Tuning a nanobody against a DUF1433 protein

The target is a DUF1433 domain-containing protein from the Bacillus cereus group.

Target sequence: MNNKTNEEKEIVAKAEEVTIKYFKEREELDVVITGHEFSPNDFQTVFIDGHVKGDKSKTFGVGIEYGGGEYNISSRSYSKSLKLKE

Starting nanobody: QVQLVEYGGGSVQAGGYLRLSCVASGSILRILVAGWYRQAPGKERELVASIYSNGGTKYADSVKGRFTISRDNAKNTVYLQMNSLKPEDTAVYYCAAVALLSRRVSYWGQGTQVTVSS

In silico complex, binder last:
């Protein structure tokens, strides 16, 4: 049994949850998650990719730092068509 | 491609201080997370400090309270202020970064020597 793979699945699930919640609560957007990518090295970060529901041109990538027991948005990047309140 | 160059290494007596800089250059400079590693002779490279684009920081226990990582986005530079230096801080210090366009790879500098004598 590979405990690392199960831990990574749990990390991704929580990171996706935080990402969806952020967009819903802070930006008032429903989003579709399209993928994830763990950072190299010991940076304890997973990047969550997606787009606005109903508009695949409005894409985002969110870094989620998870190494302190909490899941924090550590970076945000967006396509030009995706305009946010910040 | 991204290039990282470290500056500021040198020799100092125990109790002293040094400030390292890591200057990033290249066609894409949006750094998502950066950190300082060190490698002492005969030891594995270890993460000393990291800084995220939101400004969050993390430190190895061995340097907490003595080292401070910071960044200047206008200059594409990451700093490591090292205070209260100890002989066990002697190592080659490397800057590493993850950039937006290539999140799967880490860029590394060539390293700068820090030597702390008692």
């Amino acid at each position: 049994m590979n405990n690392k793979t199960n831990e990574e699945k749990e990390i991704v699930a929580k990171a996706e949850e935080v990402t969806i919640k952020y967009f819903k609560e802070r930006e008032e957007l429903d989003v579709v998650i399209t993928g994830h990518e763990f950072s190299p090295n010991d940076f304890q970060t997973v990047f969550i990719d997606g787009h606005v529901k109903g508009d695949k041109s409005k894409t985002f990538g969110v870094g989620i730092e998870y190494g302190g027991g909490e899941y924090n948005i550590s970076s945000r990047s967006y396509s030009k068509s995706l305009k946010l309140k910040e | 491609q991204v290039q990282l160059v470290e500056y500021g290494g040198g020799s100092v007596q125990a109790g002293g201080y040094l400030r390292l800089s890591c200057v990033a250059s290249g066609s894409i400079l949006r750094i998502l997370v950066a950190g300082w590693y060190r490698q002492a002779p005969g030891k594995e490279r270890e993460l000393v400090a990291s800084i995220y684009s939101n400004g969050g920081t993390k430190y190895a226990d061995s340097v907490k309270g003595r080292f401070t990582i910071s960044r200047d986005n206008a200059k594409n530079t990451v700093y490591l202020q090292m205070n209260s230096l100890k002989p066990e801080d002697t190592a080659v210090y490397y800057c590493a970064a993850v950039a937006l366009l290539s999140r799967r790879v880490s860029y590394w500098g060539q390293g700068t020597q820090v030597t702390v004598s008692s």

Every structure and binding outcome here is computed by prediction rather than measured.

Problem 1. The first trial puts Tyr52Gln and Gly56Asp into the binder's CDR2. Tyr52 hydrogen-bonds to the target's Phe43 backbone and rests against its Glu65 and Ser74, while Gly56 has no lasting contact. How does this compare with the starting design?

Solution. The pair is predicted to improve binding, and this design becomes the incumbent, the best so far. Gln52 keeps the packing and now hydrogen-bonds to target Thr45 and Ser74. Its amide plausibly suits these hydroxyl-bearing residues, whereas Asp56 sits near the like charge of target Glu65, but neither mutation is tested alone.

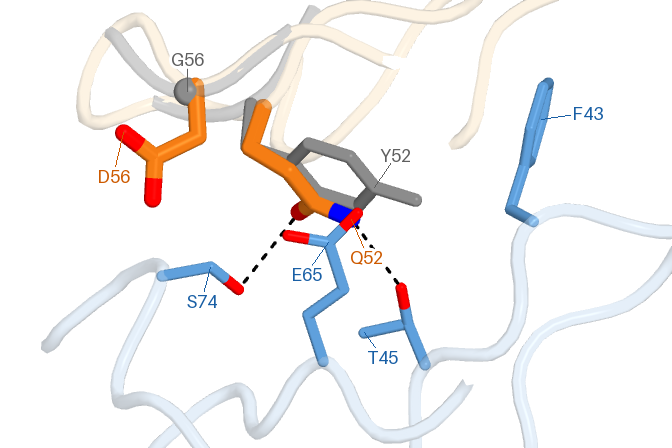
Tyr52Gln and Gly56Asp, with old side chains gray, new ones orange, and target Phe43, Thr45, Glu65 and Ser74 blue. Here and below, any dashes link polar atoms that lie close in one sampled model; a bond that most other predictions lack is treated as absent in the text.

Problem 2. Ser53His changes a CDR2 residue lying against target Ser75, and Ser102Asn changes a CDR3 residue with no stable contact. What happens?

Solution. Predicted binding improves, and both mutations join the incumbent. His53 only grazes target Ser74 and Ser75, and Asn102 finds no partner, so the contacts leave the gain unexplained.

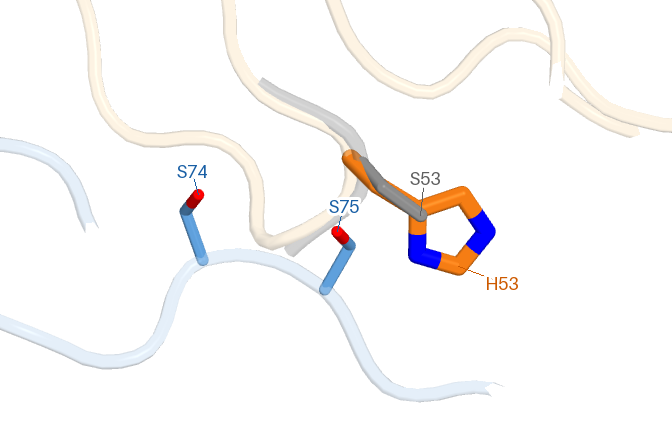
Ser53His beside target Ser74 and Ser75.

Problem 3. Arg30, in CDR1, hydrogen-bonds to the backbone of target Arg76, and the binder's Gln52 bonds to target Thr45 and Ser74. What do Arg30Trp and Gln52Leu do?

Solution. They are predicted to impair binding severely and are dropped. The nanobody can no longer be placed reliably, so its new contacts are unknown. Leucine cannot make glutamine's side-chain hydrogen bonds, a possible cause, though the bulky tryptophan may also contribute.

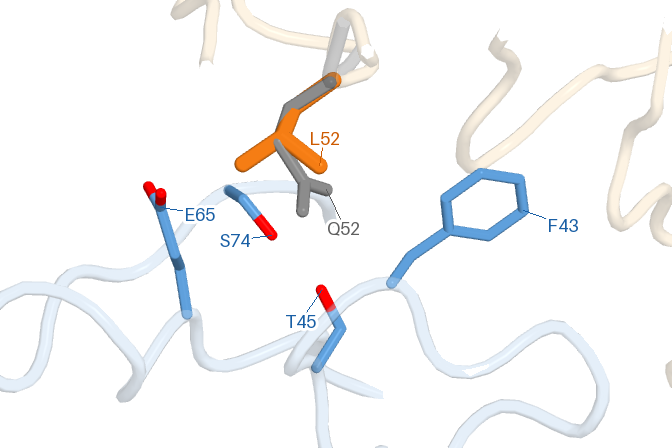
Gln52Leu among target Phe43, Thr45, Glu65 and Ser74.

Problem 4. This trial pairs Asn54Gln with Lys58Ser in CDR2. Asn54 hydrogen-bonds to the target backbone at Ile73 and Ser74. Lys58 forms a salt bridge with target Glu65 and bonds to target Gln44 and the Tyr66 backbone. Which way does the prediction move?

Solution. The mutations are predicted to impair binding, so the incumbent stays. Gln54 keeps the backbone pairing with target Ser74 but loses the bond to Ile73, and Ser58 scarcely reaches target Glu65. Glutamine may be too long for its site, and serine lacks lysine's reach and charge.

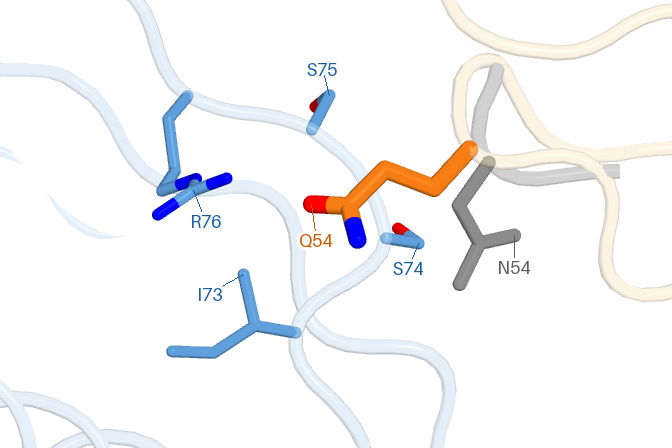
Asn54Gln along target Ile73, Ser74, Ser75 and Arg76.

Problem 5. Gln52Tyr restores the original residue where glutamine bonds to target Thr45 and Ser74. Lys58Arg replaces the lysine that engages target Gln44, Glu65 and Tyr66. How does the combination fare?

Solution. A large loss of binding is predicted, and neither mutation is kept. Tyr52 returns to the target's Phe43 backbone, giving up glutamine's hydrogen bonds. Arg58 retains the salt bridge and touches target Gly67, but lacks lysine's hydrogen bonds. Preserving charge is apparently not enough when these polar contacts go.

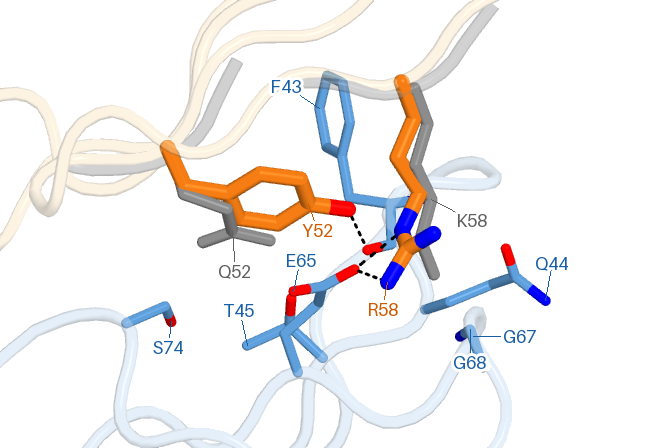
Lys58Arg and Gln52Tyr with target Phe43, Gln44, Thr45, Glu65, Gly67 and Ser74.

Problem 6. The binder's His53 brushes target Ser74 and Ser75, and its Asn54 bonds to the backbone of target Ile73 and Ser74. What follows from His53Ser with Asn54Arg?

Solution. This trial is predicted to impair binding greatly and is set aside. Ser53 rests on target Ser75. Arg54 loses the bond to target Ile73 and brings a positive charge near target Arg76, which suggests repulsion. Contacts also shift farther away, where binder Arg103 loses its salt bridge with target Glu37.

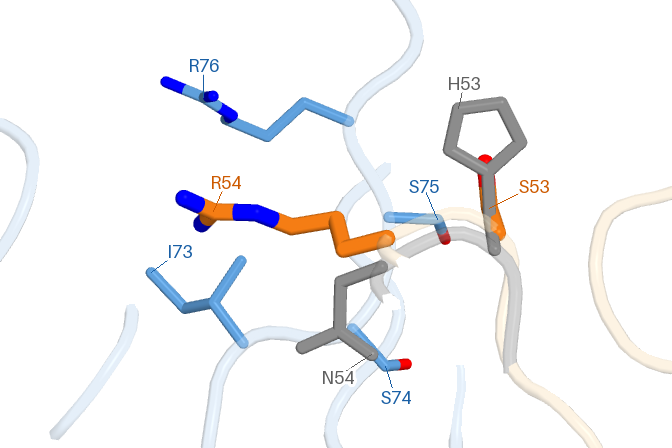
Asn54Arg and His53Ser near target Ile73, Ser74, Ser75 and Arg76.

Problem 7. Consider Ala34Val, Asp56Asn and Leu100Val. Ala34 lightly touches target Phe43, Asp56 lies near the like-charged target Glu65, and Leu100 leans on target Ser77. Is the result better or worse?

Solution. Predicted binding is much worse, and the incumbent stands. Asn56 gains a hydrogen bond to target Glu65, and Val34 still only skims target Phe43. However, Val100 loses hold of the target, and binder Leu47 leaves target Asp42. The lost packing may outweigh any relief of repulsion.

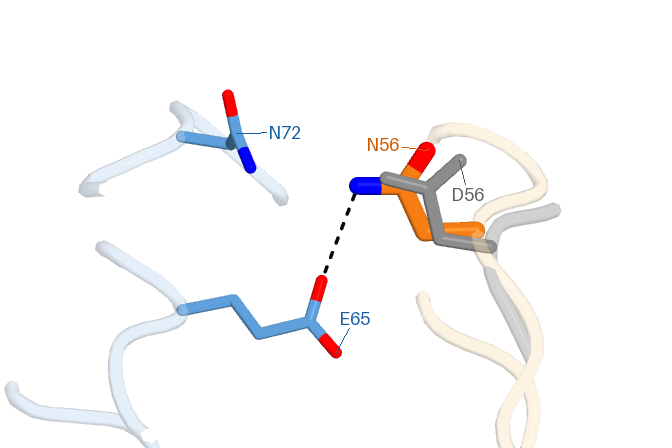
Asp56Asn with target Glu65 and Asn72.

Problem 8. In CDR1, Leu32 sits against target Phe47 and Val33 against target Phe43. What is the effect of Leu32His and Val33Pro?

Solution. Together they are predicted to impair binding sharply, and both are discarded. No dependable bound arrangement emerges. Histidine is more polar than leucine and proline restricts the backbone, so either could spoil the fit against the target's aromatic rings.

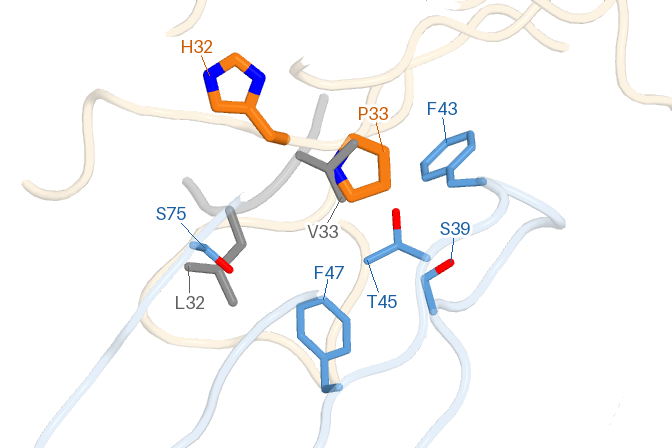
Val33Pro and Leu32His near target Phe43, Thr45 and Phe47.

Problem 9. Arg30Phe, Val33Lys and Leu100Asp replace residues that contact the target's Arg76 backbone, Phe43 and Ser77, respectively. What would you expect?

Solution. Modelled binding falls steeply, leaving the incumbent in place. The complex is too uncertain to read contacts from. Putting charges where hydrophobic side chains were packed is probably costly, because charged groups resist giving up water, but the blame cannot be divided among the mutations.

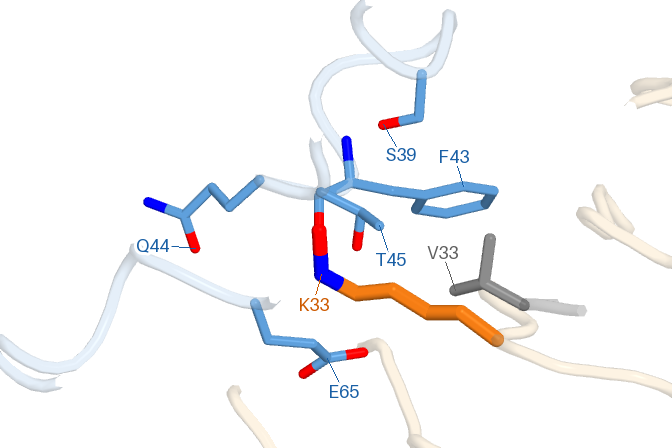
Val33Lys with target Ser39, Phe43, Gln44, Thr45 and Glu65.

Problem 10. Take Asp56Glu, Lys58Pro and Arg103Glu. Asp56 is near target Glu65, with which Lys58 forms a salt bridge. Arg103, in CDR3, bridges to target Glu37 and Asp49 and lies on target Phe47. How does the design respond?

Solution. The set is predicted to impair binding heavily and is rejected. Glu56 and Glu103 make no lasting contact, and Pro58 hardly meets target Glu65. The likely reason is that acidic sites on the target lose their positive partners, with Glu103 perhaps repelled outright.

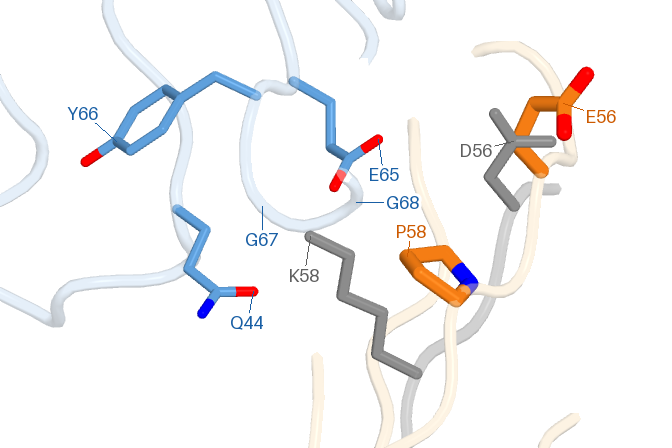
Lys58Pro and Asp56Glu beside target Gln44, Glu65 and Tyr66.

Problem 11. Ser50Thr adds a methyl group to a CDR2 residue touching target Phe43. Lys58Tyr puts a ring in place of the partner of target Gln44, Glu65 and Tyr66. What is the outcome?

Solution. Binding is predicted to weaken, so the incumbent is unchanged. Thr50 still contacts target Phe43, but Tyr58 has no steady partner. The loss of lysine's salt bridge and hydrogen bonds seems the likelier cause.

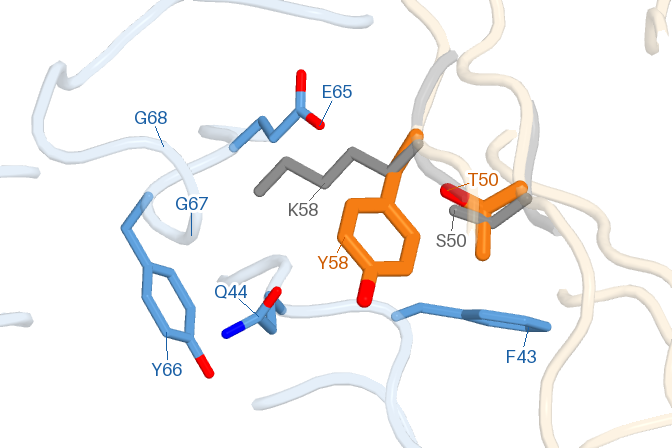
Lys58Tyr and Ser50Thr with target Phe43, Gln44, Glu65 and Tyr66.

Problem 12. The binder's Leu32 rests on target Phe47, and its Gln52 hydrogen-bonds to target Thr45 and Ser74. What comes of Leu32Asn and Gln52Phe?

Solution. The pair is predicted to impair binding badly and is not carried forward. The model settles on no trustworthy placement. A polar amide facing an aromatic ring and a nonpolar ring facing hydroxyl groups may both be mismatches.

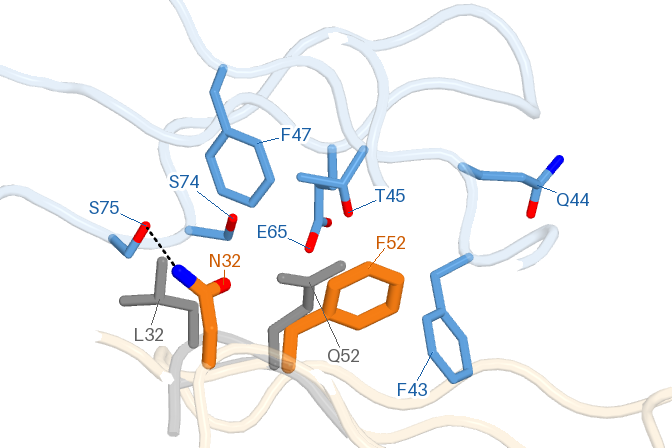
Gln52Phe and Leu32Asn among target Phe43, Thr45, Phe47, Glu65 and Ser74.

Problem 13. This trial combines Asn54Tyr, Arg103Lys and Ser106Arg. Asn54 bonds to target Ile73 and Ser74, and Arg103 engages target Glu37, Asp49 and Phe47. Ser106, in CDR3, touches target Pro40 and bonds to target Asn41. What is the net effect?

Solution. Predicted binding declines, and the incumbent holds. Tyr54 lies along target Ile73 to Ser75 and bonds to Arg76, while binder Arg106 bridges to target Glu37. Yet Lys103 holds nothing steadily, leaving target Asp49 and Phe47 to binder Arg104, and binder Val98 leaves target Pro40 and Phe43. Lysine may be a poor substitute for arginine's broad, flat charged group, though this trial does not isolate it.

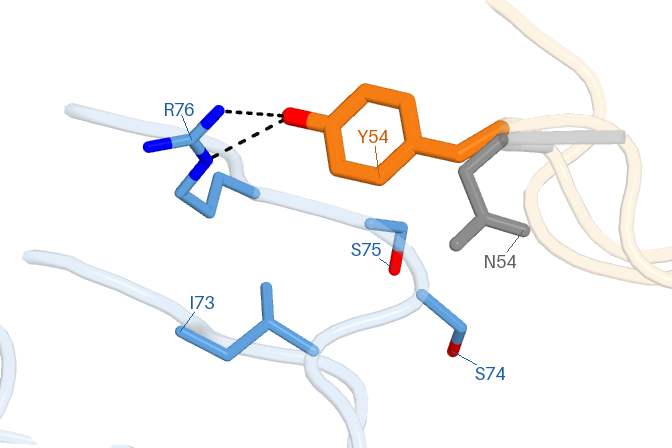
Asn54Tyr along target Ile73, Ser74, Ser75 and Arg76.

Problem 14. Asp56 neighbors target Glu65, Ala96 in CDR3 grazes target Asn41 and Phe43, and binder Ser106 contacts target Pro40 and Asn41. How do Asp56Glu, Ala96Glu and Ser106Arg fare?

Solution. They are predicted to impair binding, and none is retained. Glu56 remains near a like charge, and Arg106 touches target Pro40 without bonding to Asn41. Glu96 presses against target Pro40 and Phe43, while binder Val98 loses that phenylalanine. A carboxylate may be intruding on a hydrophobic patch.

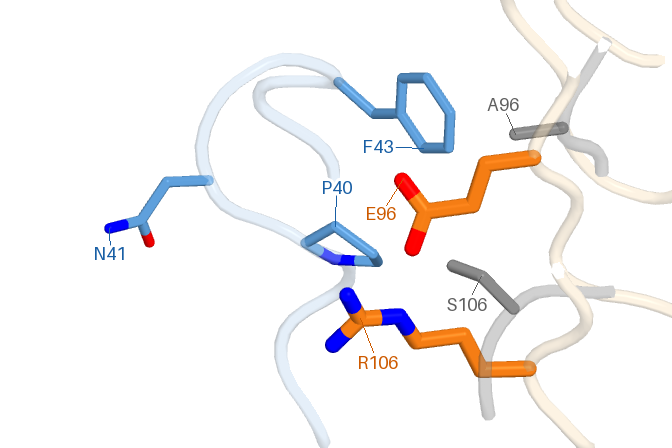
Ser106Arg and Ala96Glu by target Pro40, Asn41 and Phe43.

Problem 15. Ala34Leu enlarges a CDR1 residue in faint contact with target Phe43, and Ser106Lys replaces the serine that meets target Pro40 and Asn41. Do longer side chains help or hurt?

Solution. Here they are predicted to impair binding strongly, so the incumbent remains. There is no reliable complex to inspect. Crowding near the target loop from Pro40 to Phe43 is one possible explanation.

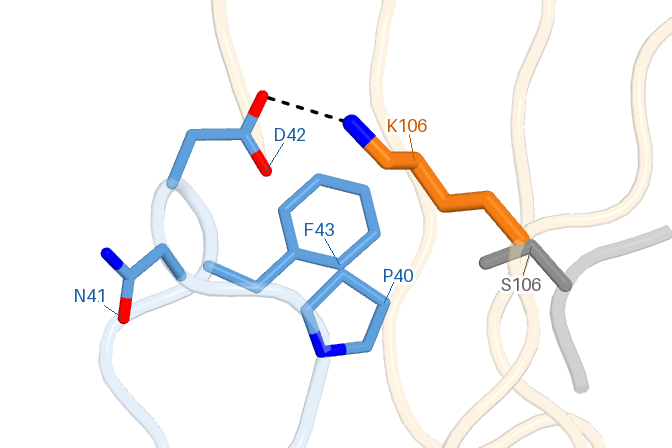
Ser106Lys near target Pro40, Asn41, Asp42 and Phe43.

Problem 16. Gln52 bonds to target Thr45 and Ser74, while the binder's Lys58 and Arg104 form salt bridges with target Glu65 and Glu37, respectively. What happens with Gln52Leu, Lys58Asn and Arg104Ser?

Solution. The prediction is for far weaker binding, and the mutations are dropped. The nanobody's position becomes uncertain. Removing so much polar chemistry at once is a plausible cause, but that does not show that each residue is needed.

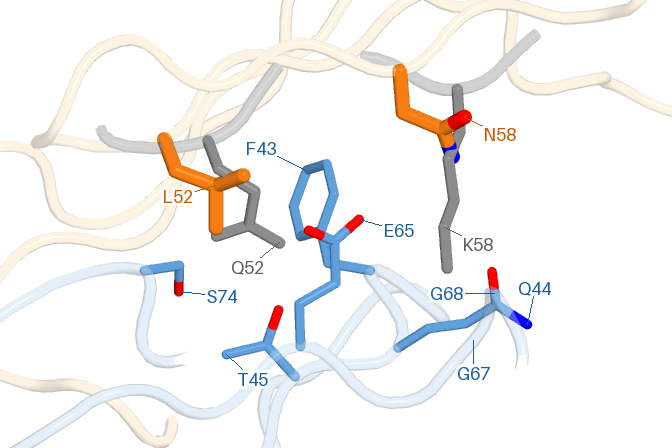
Gln52Leu and Lys58Asn with target Gln44, Thr45, Glu65 and Ser74.

Problem 17. Leu32Ile moves the branch point of the side chain on target Phe47, and Asp56Phe removes the negative charge near target Glu65. Where does that leave the design?

Solution. It falls far behind the incumbent in predicted binding and is discarded. Ile32 touches target Phe47 and Ser75, and Phe56 reaches target Asn72. Meanwhile, the binder's Lys58 and Val98 stop packing against target Glu65 and Phe47, respectively. The new contacts may come at the expense of more useful ones.

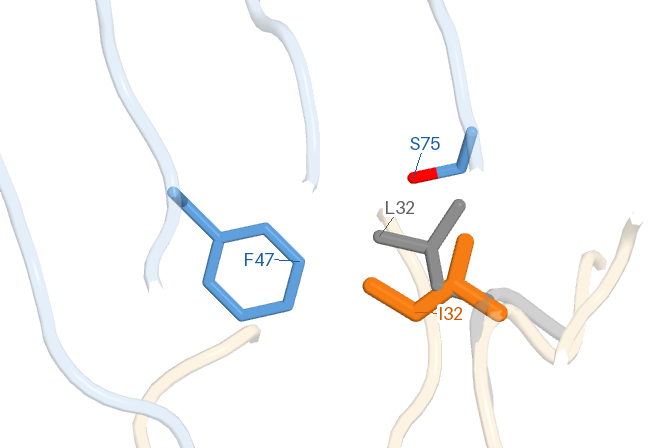
Leu32Ile with target Phe47 and Ser75.

Problem 18. Now take Val33Ile, Leu101Ser and Arg104Gly. Val33 lies against target Phe43, Leu101 has no persistent contact, and Arg104 forms a salt bridge with target Glu37. What do you predict?

Solution. These mutations are predicted to improve binding, and all enter the incumbent. Ile33 keeps target Phe43 and also reaches Thr45. Ser101 stays free of the target, and Gly104 bonds to target Glu37 through its own backbone, while binder Tyr37 stops packing against target Asn41. Fuller packing at position 33 or the new backbone bond could explain the gain, and the Arg104 salt bridge appears dispensable in this setting.

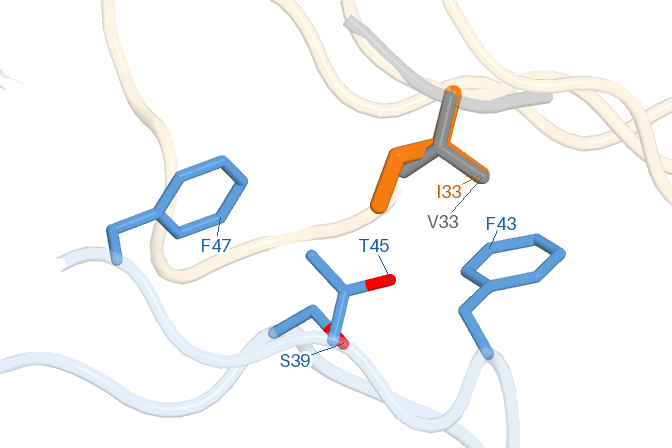
Val33Ile among target Ser39, Phe43, Thr45 and Phe47.

The best design overall carries Val33Ile, Tyr52Gln, Ser53His, Gly56Asp, Leu101Ser, Ser102Asn and Arg104Gly. It is predicted to bind far better than the start, and its interface is modelled with confidence.

Final sequence: QVQLVEYGGGSVQAGGYLRLSCVASGSILRILIAGWYRQAPGKERELVASIQHNGDTKYADSVKGRFTISRDNAKNTVYLQMNSLKPEDTAVYYCAAVALSNRGVSYWGQGTQVTVSS

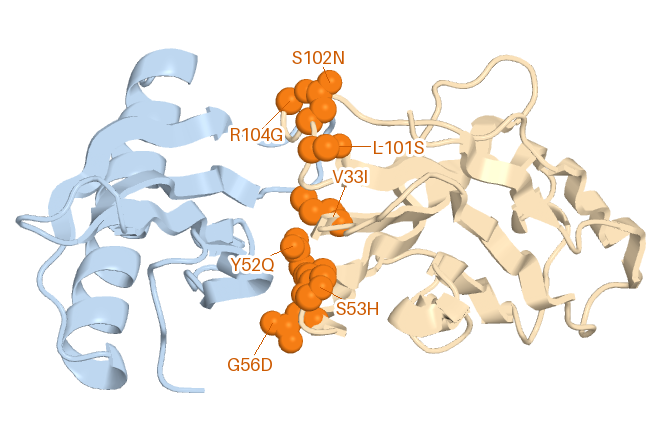
The final complex, with the target pale blue, the binder pale orange and side chains that differ from the start as orange spheres.

What does this target want from a binder? Every trial changes several residues, so preferences at single positions are inferences. Over the target's Pro40, Phe43 and Phe47, the predictions favor an aliphatic surface made of the binder's Leu32, Ile33 and Val98, with small residues at 34 and 96. Around it, framework Tyr37 and Leu47 meet target Asp42, binder Ser106 bonds to target Asn41, and binder Leu100 reaches target Ser77.

Along the target's strands, the predictions favor closely fitted polar groups: binder Gln52 for target Thr45 and Ser74, binder Asn54 for the backbone of target Ile73 and Ser74, and binder Arg30 for the backbone of target Arg76. They also favor particular positive partners for the acidic sites, lysine at binder position 58 for target Glu65 and arginine at 103 for target Glu37 and Asp49.

The predictions disfavor designs with polar residues or proline at binder positions 32 and 33, hydrophobic or aromatic residues at 52, a positive charge at 54, long basic side chains at 106, or replacements for Lys58 and Arg103. Even conservative swaps deserve caution, and a new contact is best judged alongside whatever it displaces.